# Exploring a nanobody interface with a DUF2849 protein

Our target is a DUF2849 domain-containing protein from Emcibacteraceae.

Target sequence: MSEKQIITANHLQNGLNVYYVESADSVTWDQDSAAASQFDKEEIEEALHRAAESEKNNVVVGIYAIAADDDSAREKIRAQGPSIKYGHEVN

Starting nanobody, numbered sequentially along the chain: EVQLVESGGGLVQPGGSLRLSCTTSTSLSNIYLLGWYRQAPGKQRELVASIYSGGSTYYADSMKGRFTISRDNARNTVFLEMNNLTTEDTAVYYCNAIVLRAYGPSASYWGQGTQVTVSS

Backbone model:
């Protein structure tokens, strides 16, 4: 049973975690992981290739595919901006 | 885990200068992109300047000519020199580090921030 993936990165201009959204005519990066486009295993490599244009254009950095339902504590902390409670993350 | 500590903030008069420091708990060679961001009250966080592991720099358009990012690899420290400050530069300044991983998404680390207040 294949698991759907989404594509994440850090937005260069604001430093926040963002998620890749593509529609028929556009590509955007949304801060809400629930908005992310989902890809199966046959689609993900080409989707990563398309997303790489945003890194070339200095929109995002660190493009990577993750499981669509990834709820790890590390990912939740990465997805949130700076706060006092996140200054001591343990990996 | 990478810890970041900002320092050098404070109160300065318009037209003045400050140098901010960001000291990291790891070698700067382990950090792909280190950046300064700022957030003024009621505004969105915005990029000020970034420096890549290879040494190339990037500046937000509004900061060009007044602010300079640099680093001291021996001291694991990145600097932001700010000149000709105005009241509009009043903000909390944050250091951010992006570390690439062989497997898994990049890791992003933030400091606690240092307050810069430009006031007569």
């Amino acid at each position: 049973m294949s698991e759907k993936q989404i594509i994440t990165a850090n937005h260069l201009q604001n430093g926040l975690n963002v998620y890749y959204v593509e529609s028929a005519d556009s590509v955007t990066w949304d801060q809400d992981s629930a908005a992310a486009s989902q890809f199966d295993k046959e689609e993900i490599e080409e989707a990563l290739h398309r997303a790489a244009e945003s890194e070339k254009n200095n929109v995002v950095v660190g493009i990577y595919a993750i499981a669509a339902d990834d709820d790890s504590a590390r990912e939740k902390i990465r997805a949130q901006g700076p706060s006092i409670k996140y200054g001591h993350e343990v990996n | 885990e990478v810890q970041l500590v900002e320092s050098g903030g404070g109160l300065v008069q318009p037209g003045g200068s400050l140098r901010l420091s960001c000291t990291t708990s790891t070698s700067l060679s382990n950090i792909y992109l280190l950046g300064w961001y700022r957030q003024a009250p009621g505004k969105q966080r915005e990029l000020v300047a970034s420096i890549y592991s290879g040494g190339s720099t990037y500046y937000a358009d509004s900061m060009k000519g007044r602010f300079t990012i640099s680093r001291d690899n021996a001291r694991n420290t990145v600097f932001l020199e700010m000149n000709n400050l105005t009241t509009e530069d009043t903000a909390v300044y944050y250091c951010n580090a992006i570390v690439l991983r062989a497997y898994g998404p990049s890791a992003s680390y933030w400091g606690q921030g240092t307050q810069v207040t430009v006031s007569s």

Every structure you will meet here is computed, so take each effect on binding as a prediction rather than a measurement.

## 1. A107P

We begin in the binder's CDR3 loop, where A107 only grazes the target's R78, and change it to proline. The model's output for A107P is impaired binding. The binder no longer settles convincingly on the target. Proline restricts the backbone and removes its NH group, which the loop, with its present neighbors, may not accommodate. We keep the starting design as the running best.

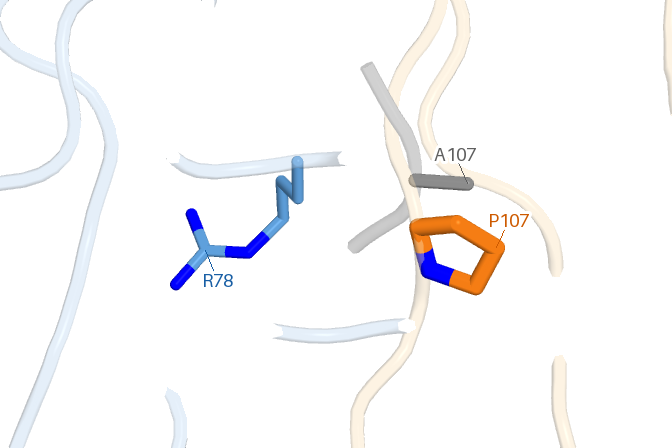
A107P beside the target's R78, with the old side chain in gray, the new one in orange and target residues in blue. The close-ups each come from a single predicted structure, whose polar contacts are dashed; the text follows the consensus of the predictions, so the two can differ.

## 2. I98P

Earlier in CDR3, I98 rests against the target's N10. In our computational screen, I98P is predicted to weaken binding. Again, there is no reliable placement to inspect. Proline probably supplies neither isoleucine's reach nor its preference for an extended backbone, so I98 stays.

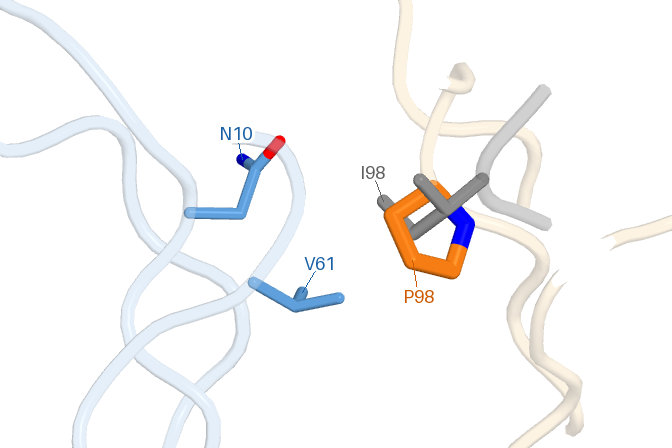
I98P with the target's N10 and V61.

## 3. P105Y

Now we take a proline out. P105, in CDR3, nestles against the target's Y64, I66 and R78. Should the binder carry P105Y, its affinity is expected to fall. The modeled arrangement becomes uncertain. Tyrosine may be too large for the spot, or the loop may need proline to hold its bend. We retain P105.

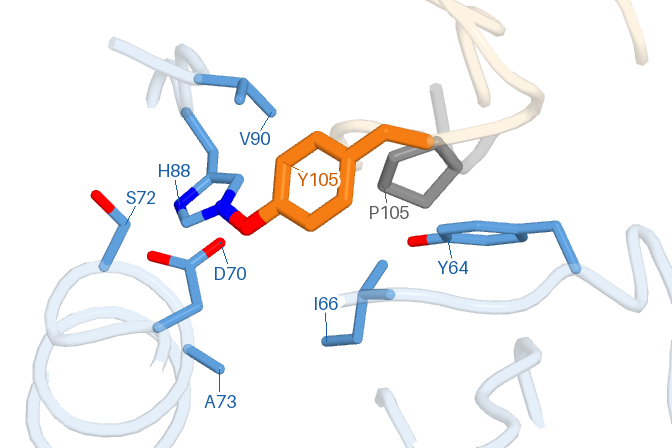
P105Y among target residues including Y64, I66 and H88.

## 4. Y103R/P105H/S108P

This design makes three CDR3 mutations. Y103 brushes the target's Y64, P105 lies against Y64, I66 and R78, and S108 lightly touches N10 and G15. For Y103R/P105H/S108P, the model returns impaired binding, with no dependable docking position. Losing P105 again is a plausible cause, but we also add a charge and a backbone constraint, and cannot separate their effects. None is kept.

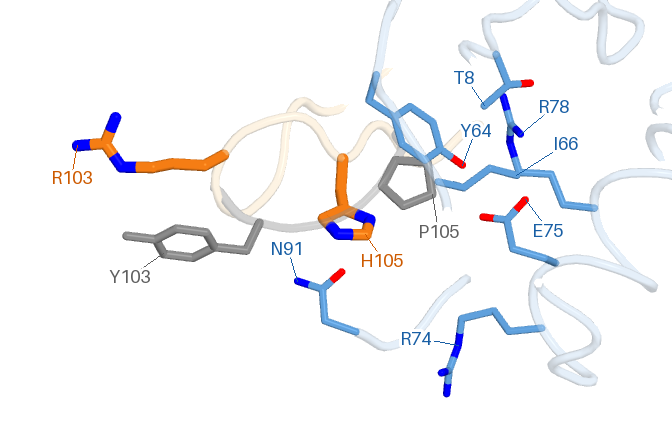
P105H and Y103R with target residues including Y64, I66, R74 and R78.

## 5. Y109T

Y109, near the end of CDR3, has no lasting contact with the target. Our calculations predict that Y109T leaves binding about the same. Threonine finds no steady partner either, although the binder's P105 loses touch with the target's I66. The aromatic ring seems to contribute little here. With no gain, the starting design remains the running best.

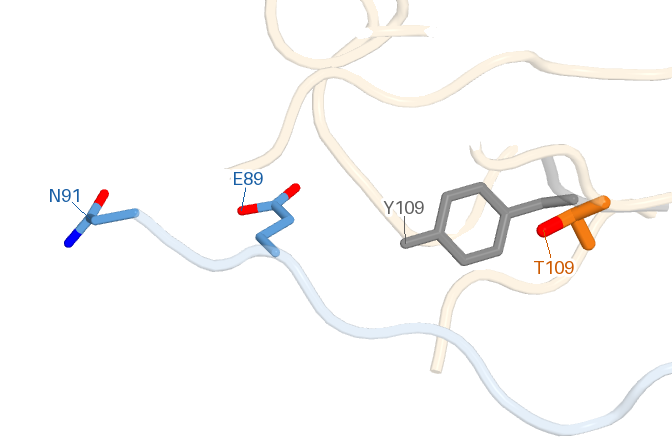
Y109T with the target's E89 and N91.

## 6. L33A/S106R/A107P

Here we change two loops. In CDR1, L33 leans on the target's V61. In CDR3, S106 hydrogen-bonds to the target's N10, and A107 skims R78. With L33A/S106R/A107P, the binder's affinity is predicted to rise, and this becomes the running best.

The binder repositions. A33 scarcely reaches V61, but its neighbor Y32 now meets the target's E55, V61 and G62. R106 lies along the target's G62 and Y64 and makes a backbone hydrogen bond to R78, which P107 only brushes. Meanwhile, the binder's G104 loses its backbone bond to Y64, and P105 leaves I66.

Perhaps shrinking L33 lets Y32 approach, but we cannot credit any single mutation. Notice that A107P alone was unfavorable: its effect may depend on its company.

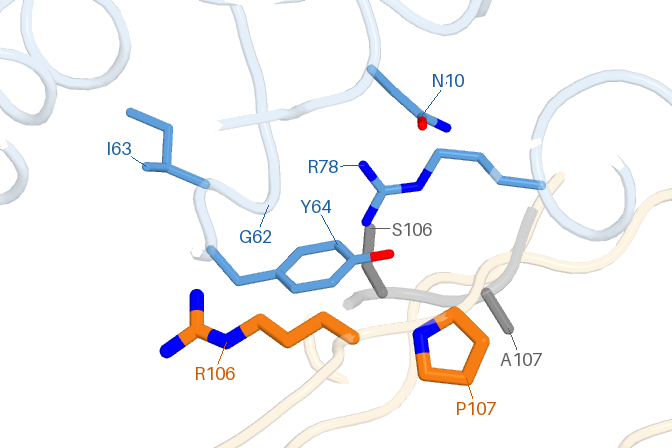
S106R and A107P with the target's N10, G62, I63, Y64 and R78.

## 7. Y58T

Let's move to CDR2, where the binder's Y58 now sits against the target's loop residues L12 and N58. The modeled result for Y58T is impaired binding. Threonine hardly reaches either residue. The binder's Y52 gains a hydrogen bond to the target's E55, while R106 loses its backbone bond to R78. Tyrosine's broad ring probably covers a surface that a short side chain cannot, and we keep it.

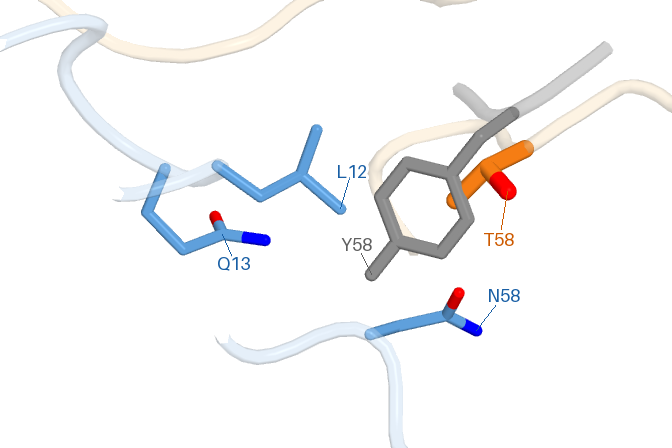
Y58T with the target's L12, Q13 and N58.

## 8. Y58W

What about a larger ring in place of the binder's Y58, against the target's L12 and N58? In the computational screen, Y58W is predicted to weaken binding greatly. The model cannot place this binder with confidence. Taken with threonine, the result suggests a fairly specific fit, with tryptophan too bulky or differently shaped. Y58 stays.

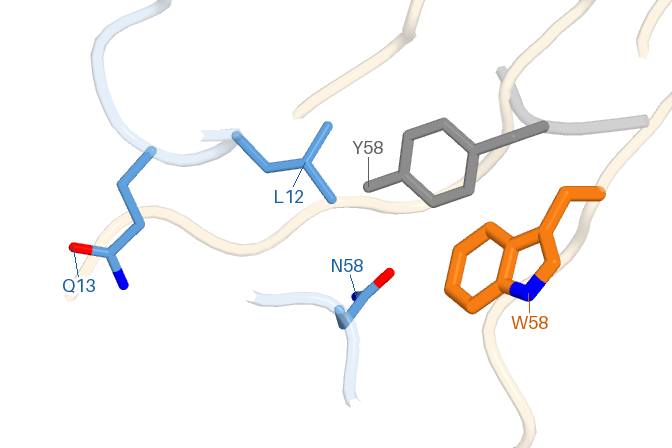
Y58W with the target's L12, Q13 and N58.

## 9. S108Q

In the running best, CDR3's S108 hydrogen-bonds to N10, on a strand of the target. Should the binder carry S108Q, its predicted affinity drops sharply. No trustworthy arrangement emerges. Glutamine can also form hydrogen bonds, but its polar group sits farther from the backbone, and this close approach probably calls for serine's short reach. We keep S108.

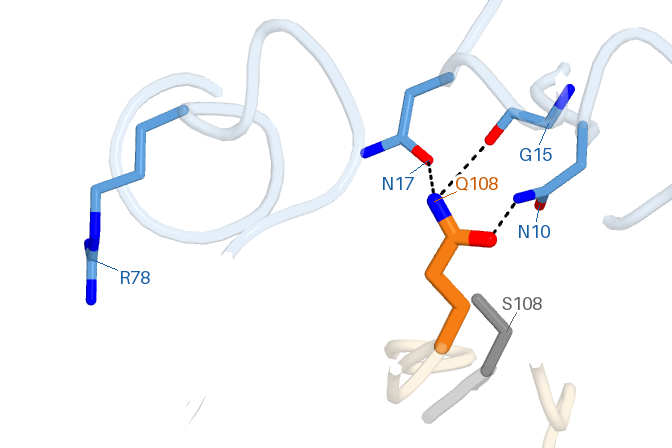
S108Q with the target's N10, G15, N17 and R78.

## 10. I98H

Back to the binder's I98, which now touches the target's N10, V61 and G62. The model's output for I98H is severely impaired binding. Histidine still meets N10 and V61 but loses G62, and the binder's R106 gives up its backbone bond to R78. A flat, polar ring seems a poor substitute for a branched hydrocarbon beside valine and glycine. The running best stands.

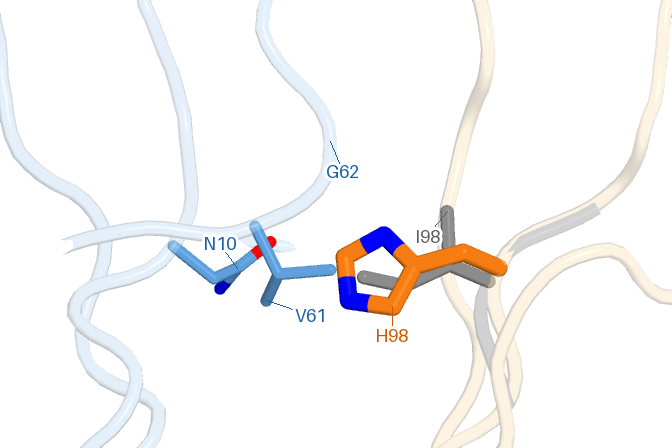
I98H with the target's N10, V61 and G62.

## 11. G104S

G104, in CDR3, makes only glancing contact with the target's Y64. Our screen predicts that G104S strengthens binding, and we adopt it as the running best. Serine also just grazes Y64, while the binder moves and its R106 loses the backbone bond to R78. These changes don't explain the gain. One possibility is that replacing flexible glycine narrows the shapes available to the loop.

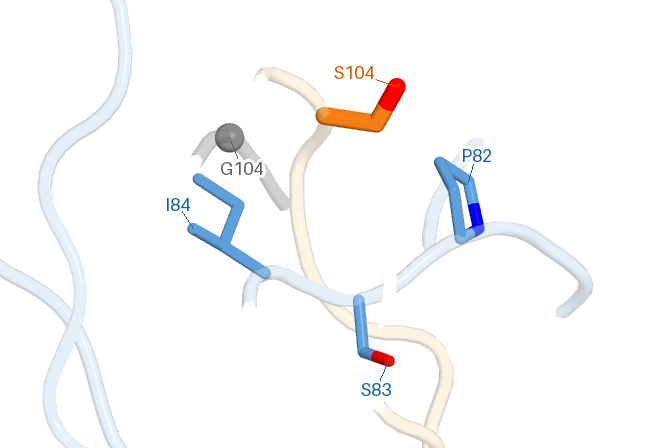
G104S, with the old binder laid onto the new pose, near the target's P82, S83 and I84.

## 12. Y52F/L100R/S104R

The binder's Y52, in CDR2, rests on the target's V61. In CDR3, L100 has no persistent contact and S104 brushes the target's Y64. Should the binder carry Y52F/L100R/S104R, we expect its affinity to fall.

It docks differently. F52 still meets V61, R100 has no steady partner, and R104 makes a backbone hydrogen bond to Y64. Two added positive charges may unsettle the loop, though we cannot exclude the lost tyrosine hydroxyl. All three mutations are set aside.

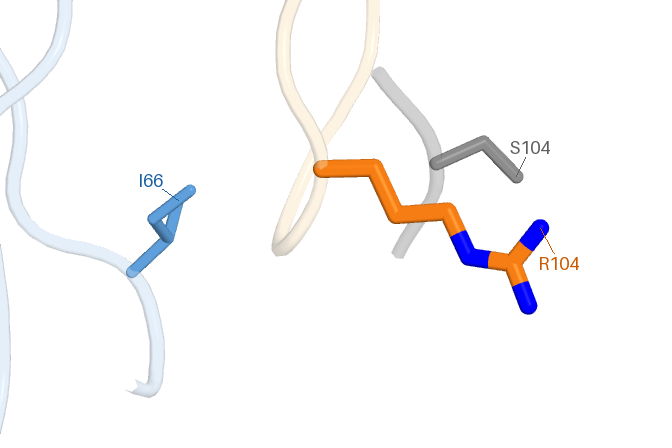
S104R, with the old binder laid onto the new pose, near the target's I66.

## 13. L100F/R106F/P107I

Next come three hydrophobic replacements in CDR3. L100 and P107 have no regular target contacts. R106 now hydrogen-bonds to the backbone of the target's G62 and I63, makes a backbone bond to Y64, and lies against G62, Y64 and I84. For L100F/R106F/P107I, the model gives much poorer binding.

The binder shifts, and F100 remains unengaged. F106 touches G62 and Y64 without the hydrogen bonds. I107 meets the target's R74, and the binder's R101 comes near that same positive charge. Repulsion, a rigid ring at 106 or the loss of proline could each contribute. We keep the running best.

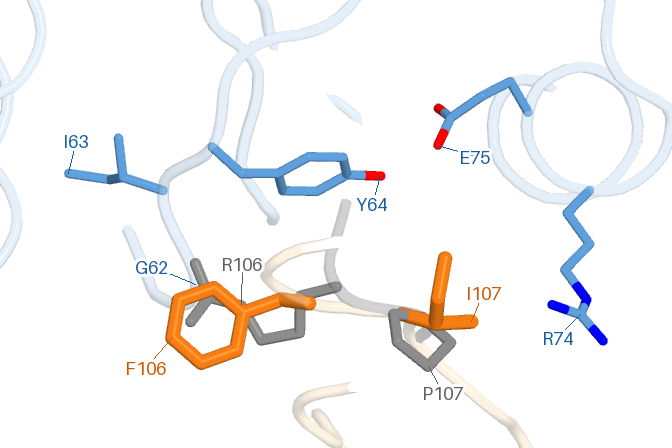
R106F and P107I, with the old binder laid onto the new pose, near the target's G62, I63, Y64, R74 and E75.

## 14. L100F

Now we isolate one of those mutations, at the CDR3 position with no steady target contact. In the screen, L100F is predicted to leave binding essentially unchanged. The binder moves, but phenylalanine finds no lasting partner. The previous loss therefore probably involves R106F, P107I or their combination with this mutation. L100 remains.

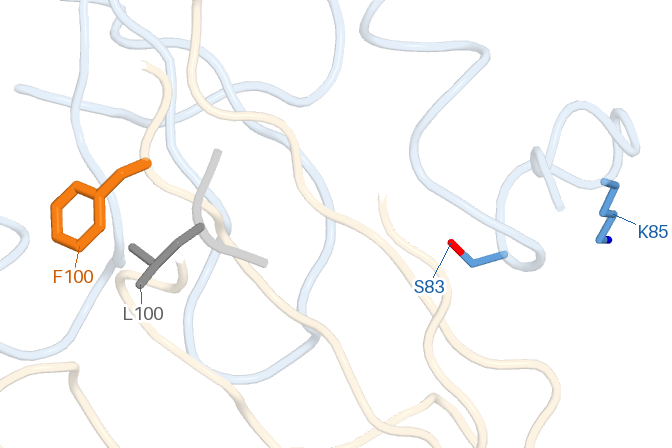
L100F with the target's S83 and K85.

## 15. S104A

Here we remove the hydroxyl from the binder's S104, which lightly touches the target's Y64. With S104A, predicted affinity holds about steady. The binder adjusts, and alanine skims the target's R78. Its P107 gains contact with Y64, while its R106 loses a backbone bond there and framework R45 loses a hydrogen bond to the target's N14 backbone. The hydroxyl appears dispensable, so a small side chain may be enough. We carry S104 forward.

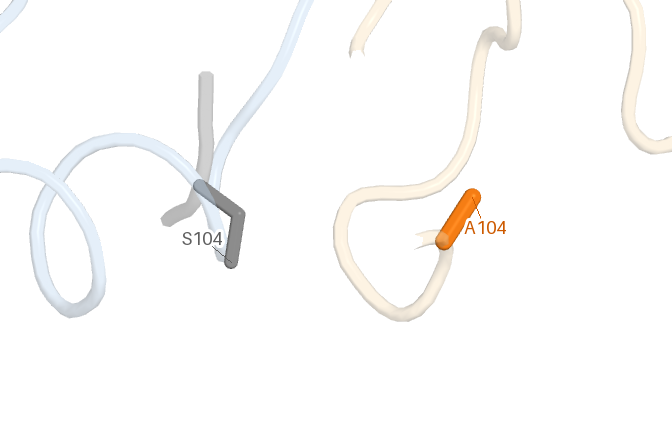
S104A, with the old binder laid onto the new pose and no target residue close enough to draw.

## 16. R106G

Recall that the binder's R106 has hydrogen bonds to the target's G62, I63 and Y64, and also touches I84. The model's output for R106G is greatly improved binding, giving us a new running best.

Glycine itself only grazes Y64. But the binder resettles, bringing its I98 against the target's G62 and its P105 against G62 and I63. Removing the side chain probably lets these neighbors close in, and glycine may ease the turn between two prolines. That would also fit the phenylalanine design, which kept bulk here. A residue with many contacts can still be worth replacing.

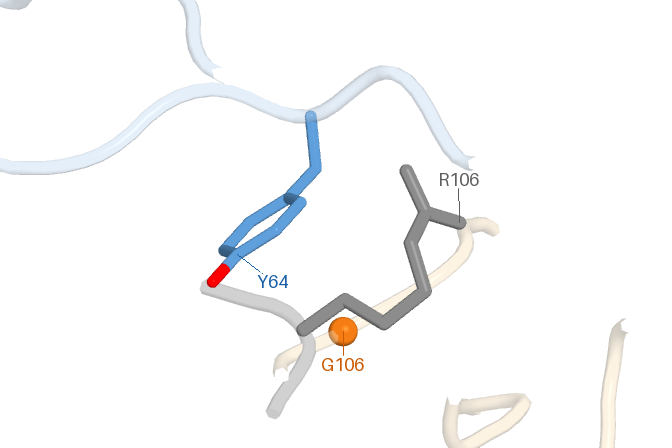
R106G, with the old binder laid onto the new pose, beside the target's Y64.

## 17. I98L

The binder's I98 sits against the target's N10, V61 and G62, and we exchange it for its isomer. In our computational screen, I98L is predicted to weaken binding. The binder shifts, yet leucine touches the same three residues, so the contacts alone don't explain the loss. Together with proline and histidine, this suggests that isoleucine's particular shape, branched close to the backbone, matters. We retain I98.

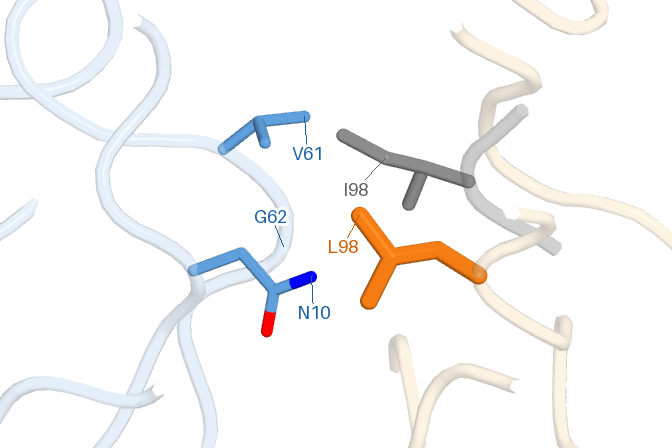
I98L with the target's N10, V61 and G62.

## What this target wants from a binder

The best design overall comes from design 16 and carries L33A/G104S/S106G/A107P relative to the start. It is predicted to bind far better, with a confidently modeled interface.

Its sequence is: EVQLVESGGGLVQPGGSLRLSCTTSTSLSNIYALGWYRQAPGKQRELVASIYSGGSTYYADSMKGRFTISRDNARNTVFLEMNNLTTEDTAVYYCNAIVLRAYSPGPSYWGQGTQVTVSS

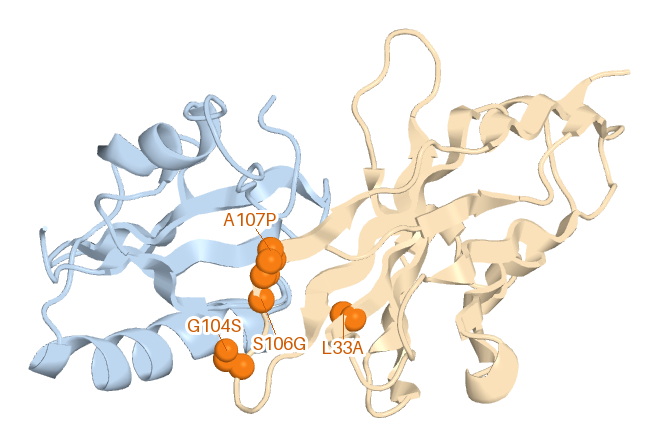
The final complex, with the target in pale blue, the binder in pale orange and side chains that differ from the start as orange spheres.

The predictions favor covering two stretches of the target. Along the first, N10 to G15, the binder's N96 and S108 hydrogen-bond to N10. Framework Y37 bonds to the target's L12 backbone and touches N14 and G15. Framework L47 lies against L12 and Q13, with a backbone bond to Q13, and W110 covers G15. These framework residues were never varied, so their roles rest on structure alone.

Along the second stretch, E55 to Y64, the models favor rings and compact hydrocarbons. The binder's Y32 hydrogen-bonds to the target's helical E55 and covers V61 and G62, while Y52 also meets V61. The binder's P105 rests on G62 and I63, and P107 on Y64. Two binder residues bridge the stretches: I98 joins N10 to V61 and G62, and Y58 joins L12 to N58.

For the binder, then, the predictions favor tyrosine at 58, isoleucine at 98, short polar serine at 108, and a compact CDR3 turn with serine or alanine at 104 followed by proline, glycine and proline. A33 and P107 have support only in combination. The models argue against resizing Y58, replacing I98 even with leucine, lengthening S108, or putting bulk at 105 or 106. Above all, they favor side chains that let the whole loop sit close to the target.